The target is a 2Fe-2S ferredoxin from Alphaproteobacteria, a member of a family of small iron-sulfur proteins that carry electrons.

Target sequence: MAKITFVNRDGSETVVDARDGLSVMEVAIDNDVDIEAACEGSLACATCHMVVDSDWYDKLDPPSDEEEDMLDLAFGLTRTSRLTCQIRVSGAIDGLRVKLPDE

The binder is an antibody Fv with these starting heavy and light sequences: VH: QVQLVQSGAEVKKPGASVKVSCKASGYTFTTGLINWVRQATGQGLEWMGWMLQFLGETGYAQKFQGRVTMTRNTSISTAYMELSSLRSEDTAVYYCARREHGKDPDLRRALGVWGQGTTVTVSS VL: QSVLTQPPSVSAAPGQKVTISCSGSSSVVEKNPIYWYQQLPGTAPKLLIYSDSLRPSGIPDRFSGSKSGTSATLGITGLQTGDEADYYCGTVLMINGLVRVFGGGTKLTVL

A model of the two together, with the target as the first chain:
Amino acid sequence: MAKITFVNRDGSETVVDARDGLSVMEVAIDNDVDIEAACEGSLACATCHMVVDSDWYDKLDPPSDEEEDMLDLAFGLTRTSRLTCQIRVSGAIDGLRVKLPDE
Amino acid sequence: QVQLVQSGAEVKKPGASVKVSCKASGYTFTTGLINWVRQATGQGLEWMGWMLQFLGETGYAQKFQGRVTMTRNTSISTAYMELSSLRSEDTAVYYCARREHGKDPDLRRALGVWGQGTTVTVSS
Amino acid sequence: QSVLTQPPSVSAAPGQKVTISCSGSSSVVEKNPIYWYQQLPGTAPKLLIYSDSLRPSGIPDRFSGSKSGTSATLGITGLQTGDEADYYCGTVLMINGLVRVFGGGTKLTVL
């Protein structure tokens, strides 16, 4: 279980108690957070891109080289950007904050 | 340790095609986007496009859309750039280059590893 | 012509300082990281500066980068004859996907 906060484009927050084993992308979709997730987590697109809060970025498992390659093609890339399909829910991420990237 | 080694010089006639190879070593070939950049004699650098080797996806510079094809063979760690309907203006040195490694996305978007270049001469 | 403008040439004596400019629009230069590449005669380009002012490992601190508004600058101090090369600025733009652009290049002659 982990409490995840999604910051929407209008600044509102969607707070979810997420069960282990889902990706952060799947949690976002299940709770109507406005991401496209066009490739459904297959690392074939960057549309599950979110900006991770700076207090959290270094606490996450580092991205793979494949995630970095895909992120480098993403619009709105930041130093704390991740593909949320690559982040698994666990107690280690309880309190995670992510926001939607600028359009 | 990390290297990109390109195929040898080519001489082509107008209207032909050329396919330049770029063999990678010292790292996992399916990662690190490969770009192609050309340089006509006495001229500047001109970006042609990128290849995402993991998926075989590409993005081409608008100038080369319809004439350039970038491919790869992952089993031999080799990227290819093919340019068709060659003209004398395509006479240039063609480079493959890989993105940099690092946590900083600005560094990763730099071209840090370059092949030695392949001279293509298009003449009648 | 080029979205990044550089002087075609600069020159200076050994031991001196030289600067090379790279300019363009606000949407190109001000809003995006600027890269600098050195191309020694007969060789492939080599990254000198990324993110306006940062040096990758192995680049000596006599090479420096800066950016103010719509102009970026490469500085080279303590000039050596081995610095005689072409120098290119570049950036990455997000225009219907990732696009790379280079300036026209500046030939540095060390006299």

The site centres on an acidic helix of the target, where Asp65, Glu66, Glu68, Asp69 and Asp72 lie beside the hydrophobic Met70 and Leu73. Around it are target Tyr57 and loops bearing Leu43, Ala44, Pro63, Phe75, Leu77 and Arg79. Numbering is sequential along each chain, with no antibody scheme applied. Every structure and binding outcome described here is a computational prediction, and none has been measured.

At the start, CDR-H1 and CDR-H2 lie against the helix, while CDR-H3 pairs its charges with the helix and with target Arg79. From CDR-L3, light Met94 and Leu98 touch target Phe75 and Leu73, respectively. Each variant is made from, and compared with, the best design so far, called the parent sequence.

Heavy F54P + heavy R99H + light L98D is predicted to weaken binding greatly. In the parent sequence, heavy Phe54 rests against target Glu66, heavy Arg99 forms salt bridges with target Glu68, Asp69 and Asp72, and light Leu98 covers target Leu73. The variant cannot be placed reliably on the target, so its contacts are unknown. Losing a ring, losing a positive charge and bringing a carboxylate to a hydrophobic patch could each contribute.

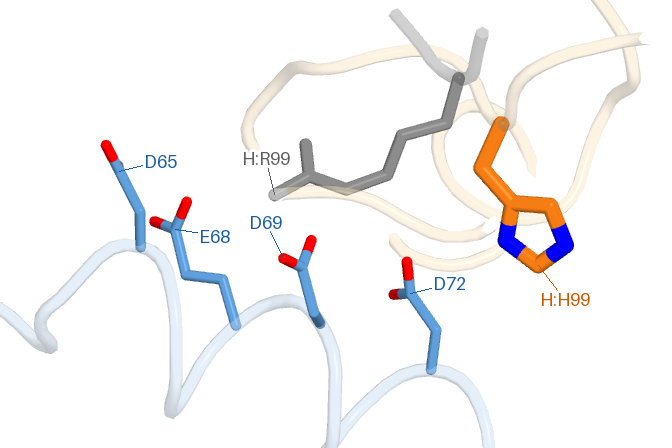
Heavy R99H is shown with the old side chain in gray, the new one in orange, and target Asp65, Glu68, Asp69 and Asp72 in blue. Only one of the repeated predictions is pictured each time, with dashes for its possible hydrogen bonds; a bond that most other predictions lack is treated as absent in the text.

Heavy D104E, in CDR-H3, is predicted to strengthen binding. Both aspartate and glutamate form a salt bridge with target Arg79, but the extra methylene may let the loop hold it more comfortably. Elsewhere, heavy Phe54 and Arg108 gain contacts with target Asp69, while CDR-H1 loses some packing against the helix. The change enters the parent sequence.

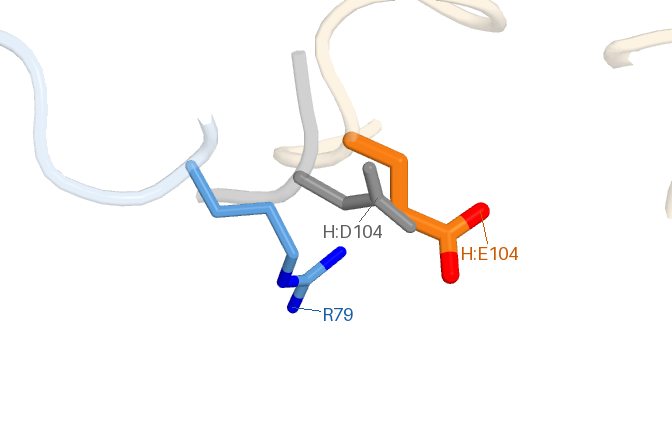
Heavy D104E is shown beside target Arg79.

With heavy G102R, binding is predicted to strengthen. Neither residue at this CDR-H3 position keeps a contact with the target, so the effect is probably indirect: arginine may restrict the loop or add general attraction to an acidic surface. Heavy Leu33 now meets target Asp72, heavy Phe54 trades target Asp69 for Leu43, and heavy Lys103 hydrogen-bonds to the backbone of target Pro63, although some CDR-H3 packing is lost. This change is also carried forward.

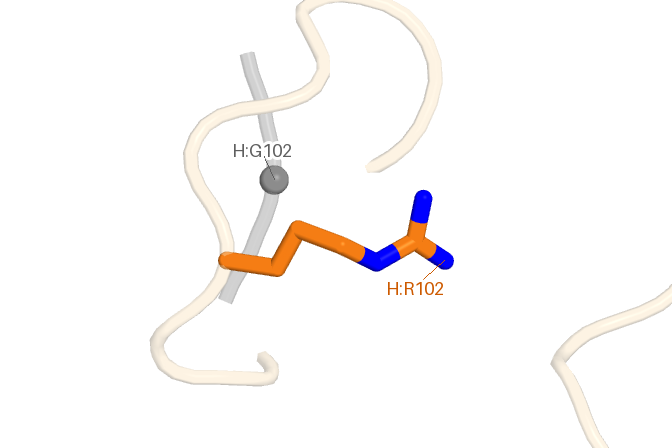
Heavy G102R is shown with the earlier binder overlaid on the new pose and no target residue near enough to draw.

The variant heavy G112D + light L54F + light R100Y is predicted to weaken binding sharply. These positions, in CDR-H3, CDR-L2 and CDR-L3, have no lasting target contact before or after. Heavy Leu33 comes away from target Asp72 and Leu73, and heavy Phe54 from target Leu43. Salt bridges gained by heavy Arg99 apparently do not compensate, and no single change can be blamed. The parent sequence stays.

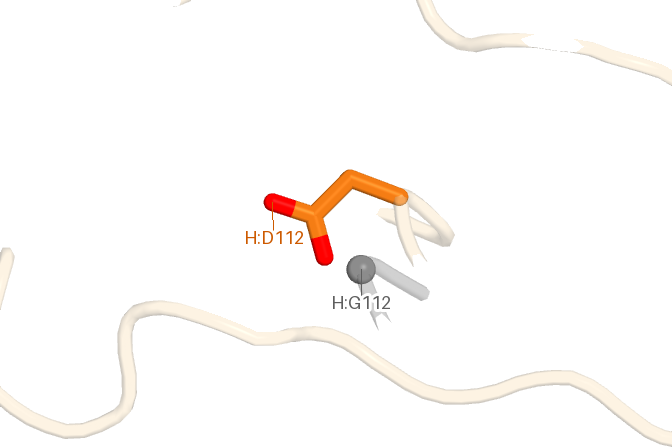
Heavy G112D is shown with no target residue in drawing range.

Light V92A is predicted to leave binding about the same. Neither valine nor alanine at this CDR-L3 position engages the target, which may be why trimming the side chain matters little. The change is not kept.

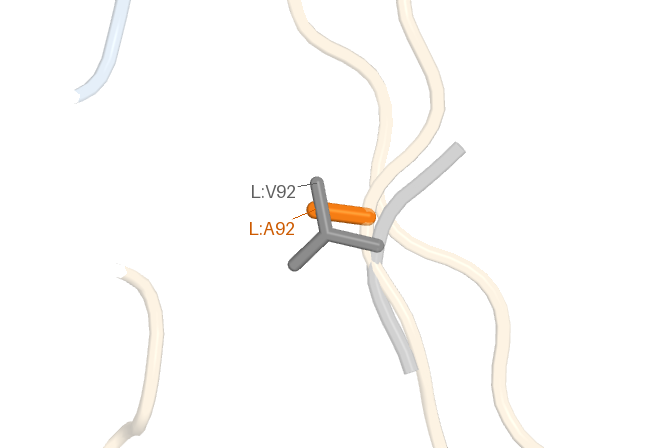
Light V92A appears without target residues, as none is close enough.

Light N96R, also in CDR-L3, is predicted to weaken binding and is dropped. The position makes no stable target contact in either form. Heavy Arg99 gains a salt bridge to target Glu68, while heavy Arg108 loses a hydrogen bond to the backbone of target Ser81. These distant shifts offer no clear explanation, but added positive charge evidently does not always help against an acidic target.

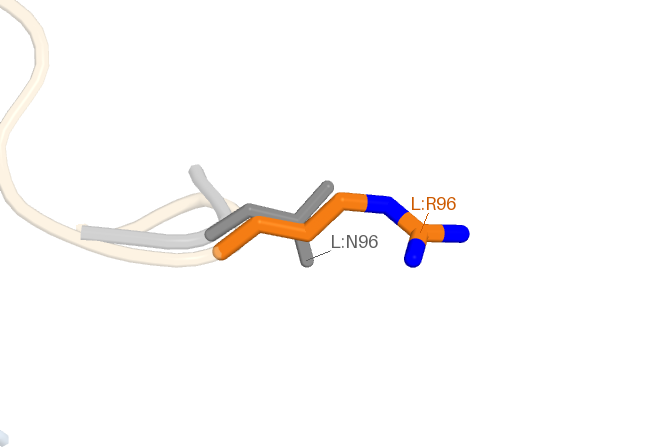
Light N96R is shown with no target residue nearby.

A large weakening of binding is predicted for heavy L52D. In CDR-H2, the leucine lies against target Asp69 and Met70. Aspartate gives up that packing and puts a negative charge beside target Asp69, while heavy Leu33 and Phe54 also lose contacts. The likely cause is the loss of a hydrophobic support, with repulsion adding to the cost. Leucine is retained.

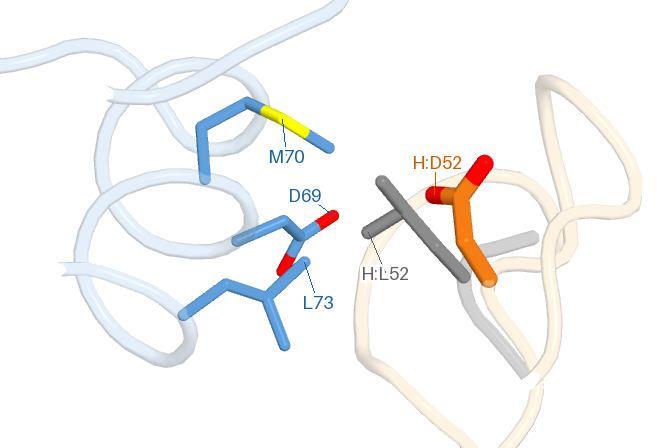
Heavy L52D is shown with target Asp69, Met70 and Leu73.

Heavy R99K + heavy K103R + heavy L107I is predicted to weaken binding severely. Heavy Arg99 leans on target Glu68 in the parent sequence, whereas lysine pairs with target Asp72. Heavy Lys103 bonds to the target Pro63 backbone and forms a salt bridge with target Asp65, and arginine holds neither. Heavy position 107 has no regular contact either way. Together, these chemically conservative changes rearrange CDR-H3 contacts, though their separate effects are unknown. None is kept.

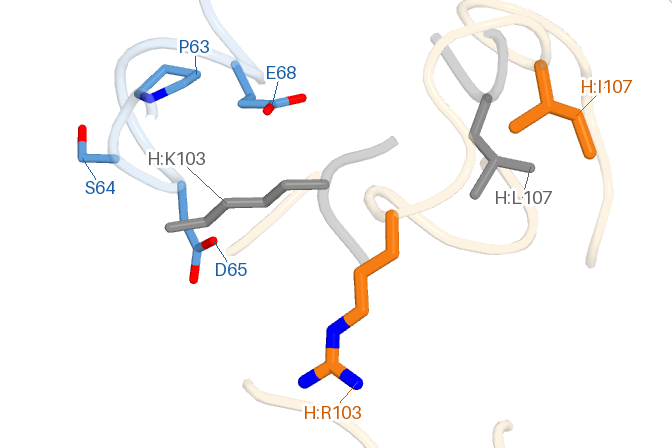
Heavy K103R and heavy L107I are shown with target Pro63, Ser64, Asp65 and Glu68.

In CDR-H1, heavy G32A is predicted to weaken binding greatly. The backbone hydrogen bond to target Asp69 survives, and the visible loss is heavy Phe54 leaving target Leu43, which hardly explains so large an effect. Glycine may allow a close approach or a backbone shape that a side chain disturbs. It stays in the parent sequence.

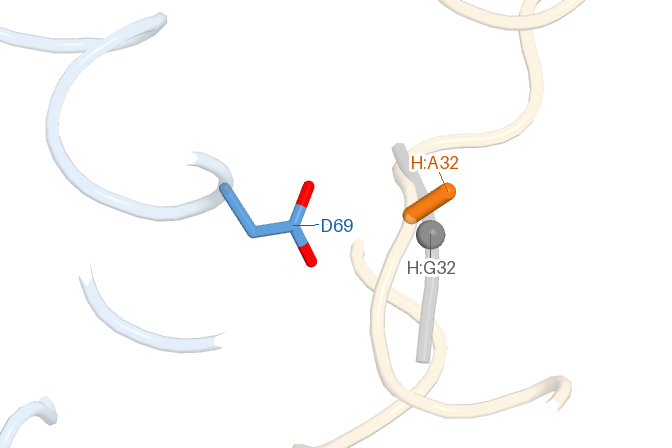
Heavy G32A is shown next to target Asp69.

The combination heavy F29S + light L54F + light V99Y is predicted to strengthen binding. None of these positions, in CDR-H1, CDR-L2 and CDR-L3, holds the target directly before or after. However, the variant shows salt bridges from heavy Arg99 to target Glu68 and from heavy Glu104 to target Arg79, which had lapsed in the parent sequence. Better positioning of the loops is a plausible reason, though no one change can take the credit. All three are carried forward.

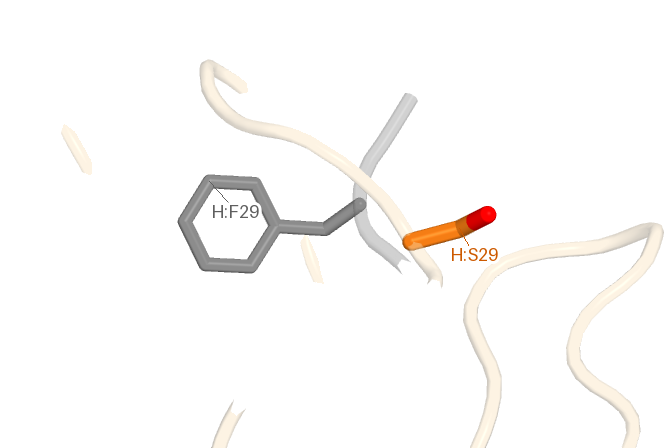
Heavy F29S is shown with no target residue close enough to include.

For heavy T30K + heavy R108V + heavy R109H, binding is predicted to weaken markedly. By now heavy Arg108 forms a salt bridge with target Glu68 and hydrogen-bonds to target Tyr57 and the backbone of target Thr78, Arg79 and Ser81. Valine, with no side-chain donors, keeps only the packing against target Leu77. Histidine at heavy 109 preserves contacts with target Asp72 and Leu77 but loses the bond to the target Ala74 backbone. Heavy position 30 stays out of the interface. The lost heavy Arg108 network is the likeliest cause, though it is not isolated, and the variant is set aside.

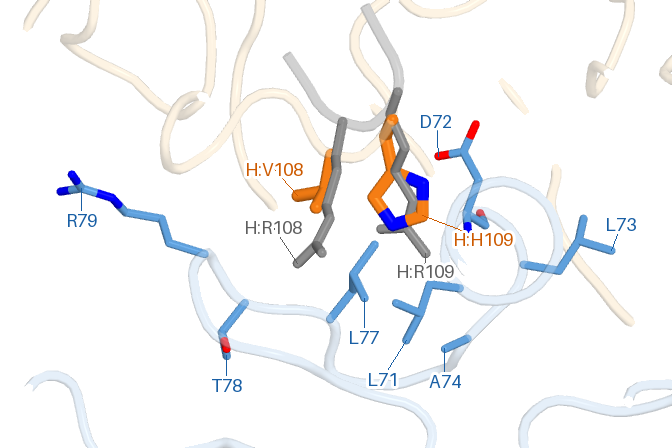
Heavy R108V and heavy R109H are shown with target residues including Asp72, Ala74, Leu77, Thr78 and Arg79.

Heavy F54S + heavy R99H + heavy D106W is predicted to weaken binding greatly. Serine loses the phenylalanine's contacts with target Leu43 and Glu66. Histidine gives up the salt bridge to target Glu68 and only grazes target Asp69 and Asp72. Tryptophan still lies against target Arg79 but cannot pair with its charge as aspartate does. Each change removes an interaction, so the cost may be shared. The parent sequence stands.

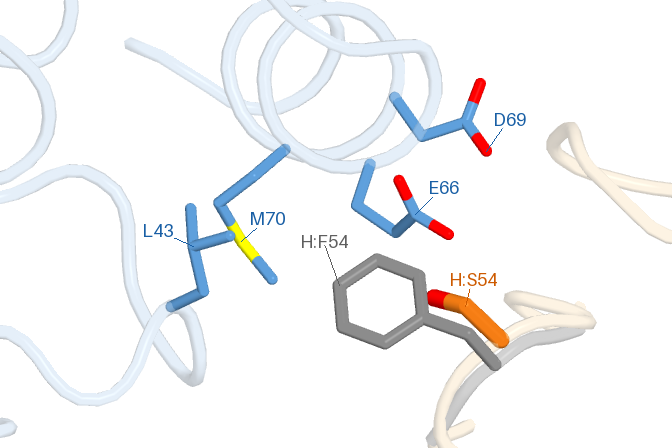
Heavy F54S is shown with target Leu43, Glu66, Asp69 and Met70.

Heavy G32N is predicted to weaken binding and is not adopted. The backbone bond to target Asp69 again persists, but heavy Thr31 loses target Asp65, heavy Phe54 loses target Leu43, and heavy Arg99 moves its salt bridge from target Glu68 to Asp69. Asparagine costs less than the smaller alanine did against an earlier parent sequence, so bulk alone is a poor explanation. Both results suggest a preference for glycine itself.

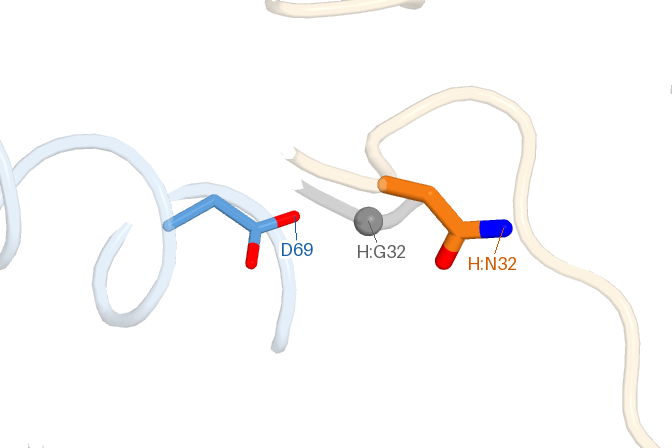
Heavy G32N is shown beside target Asp69.

With heavy Q53F + heavy K103R + heavy G112D, predicted binding is essentially unchanged. Heavy positions 53 and 112 have no persistent target contact. Arginine at heavy 103 merely brushes target Pro62, giving up the lysine's hold on target Pro63 and Asp65, and heavy Glu104 loses its salt bridge. New contacts from heavy His101 to target Asp65 and Asp69 may compensate. The variant is not kept. Since heavy G112D and light L54F are each tolerated in other company, suspicion for their earlier joint loss falls tentatively on light R100Y.

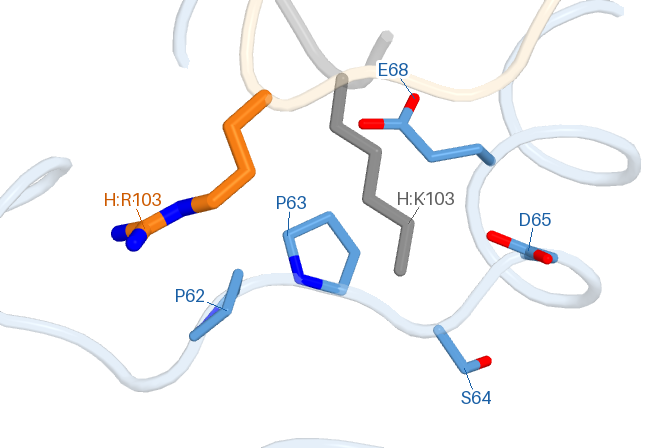
Heavy K103R is shown with target Pro62, Pro63, Ser64, Asp65 and Glu68.

Binding is predicted to weaken severely with heavy L52D + heavy F54Y + heavy R108P. The CDR-H2 packing at these positions dwindles to glancing contacts, aspartate with target Leu73 and tyrosine with target Leu43. Proline still touches target Leu77 but offers none of the arginine's polar bonds. The binder shifts on the target, plausibly because CDR-H2 and CDR-H3 lose their footing together. These changes are discarded.

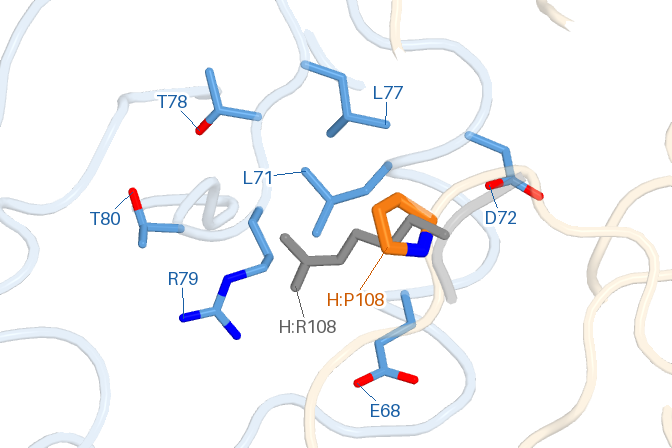
Heavy R108P is shown with target residues including Glu68, Leu77, Thr78 and Arg79.

Heavy F54N + heavy R99K + heavy R108Y is predicted to weaken binding. Asparagine loses target Leu43 and scarcely reaches target Glu66. Lysine forms salt bridges with target Glu68 and Asp72, while tyrosine lies along target Leu77, Thr78 and Arg79 without the arginine's hydrogen bonds or charge. That broader packing may explain why the loss is milder than in variants with valine or proline there, although the accompanying changes differ. The parent sequence is retained.

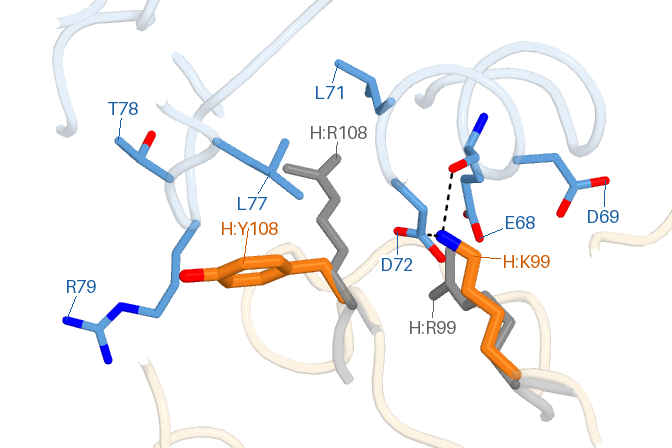
Heavy R108Y and heavy R99K are shown with target residues including Glu68, Asp72, Leu77, Thr78 and Arg79.

The change heavy L52G is predicted to weaken binding greatly and is not kept. Packing against target Asp69 and Met70 disappears, heavy Leu33 leaves target Leu73, and CDR-H3 loses bonds to target Arg79 and Ser81. Glycine introduces no charge, so this result and the aspartate variant together suggest that the leucine's packing matters in its own right.

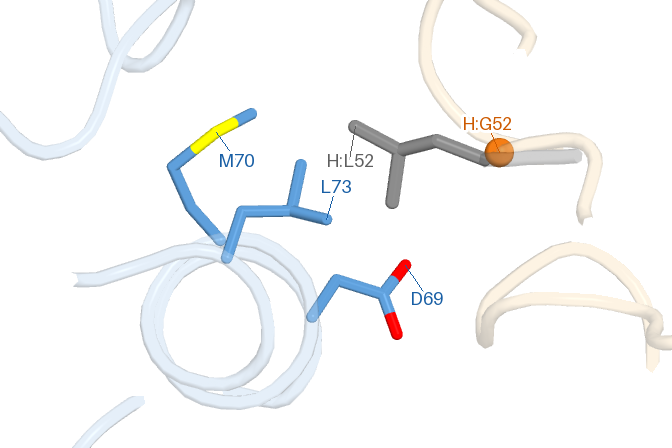
Heavy L52G is shown with target Asp69, Met70 and Leu73.

The best design overall carries heavy F29S + heavy G102R + heavy D104E + light L54F + light V99Y. It is predicted to bind far more strongly than the starting design, and its interface is modelled with confidence.

Final sequence: VH: QVQLVQSGAEVKKPGASVKVSCKASGYTSTTGLINWVRQATGQGLEWMGWMLQFLGETGYAQKFQGRVTMTRNTSISTAYMELSSLRSEDTAVYYCARREHRKEPDLRRALGVWGQGTTVTVSS VL: QSVLTQPPSVSAAPGQKVTISCSGSSSVVEKNPIYWYQQLPGTAPKLLIYSDSFRPSGIPDRFSGSKSGTSATLGITGLQTGDEADYYCGTVLMINGLYRVFGGGTKLTVL

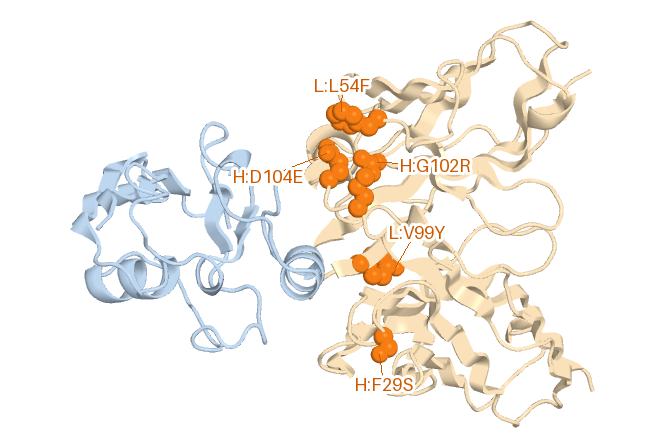
The whole final complex is shown with the target in pale blue, the binder in pale orange, and side chains that differ from the start as orange spheres.

The predictions favor a binder whose CDR-H3 matches this target's charges position by position. Heavy Arg99 and Arg108 face target Glu68, while acidic heavy Glu104 and Asp106 face target Arg79. Heavy Arg108 and Arg109 also supply long hydrogen-bond donors to the target backbone. Heavy Lys103 suits target Asp65, though its contacts appear more replaceable.

Beside these charges, the predictions favor hydrophobic packing: heavy Leu52 on target Asp69 and Met70, heavy Phe54 on target Leu43 and Glu66, light Met94 on target Phe75, and heavy Leu33, heavy Trp50 and light Leu98 around target Leu73. Single changes give the clearest support for keeping heavy Leu52 and Gly32, whereas the case for heavy Phe54, Arg99 and Arg108 rests on combined changes. Positions outside the contact surface can move predicted binding either way, and they account for most of the changes kept. The predictions argue against a side chain at heavy 32, an acid or a gap at heavy 52, and removing the arginines that hold the target's helix and the loop after it.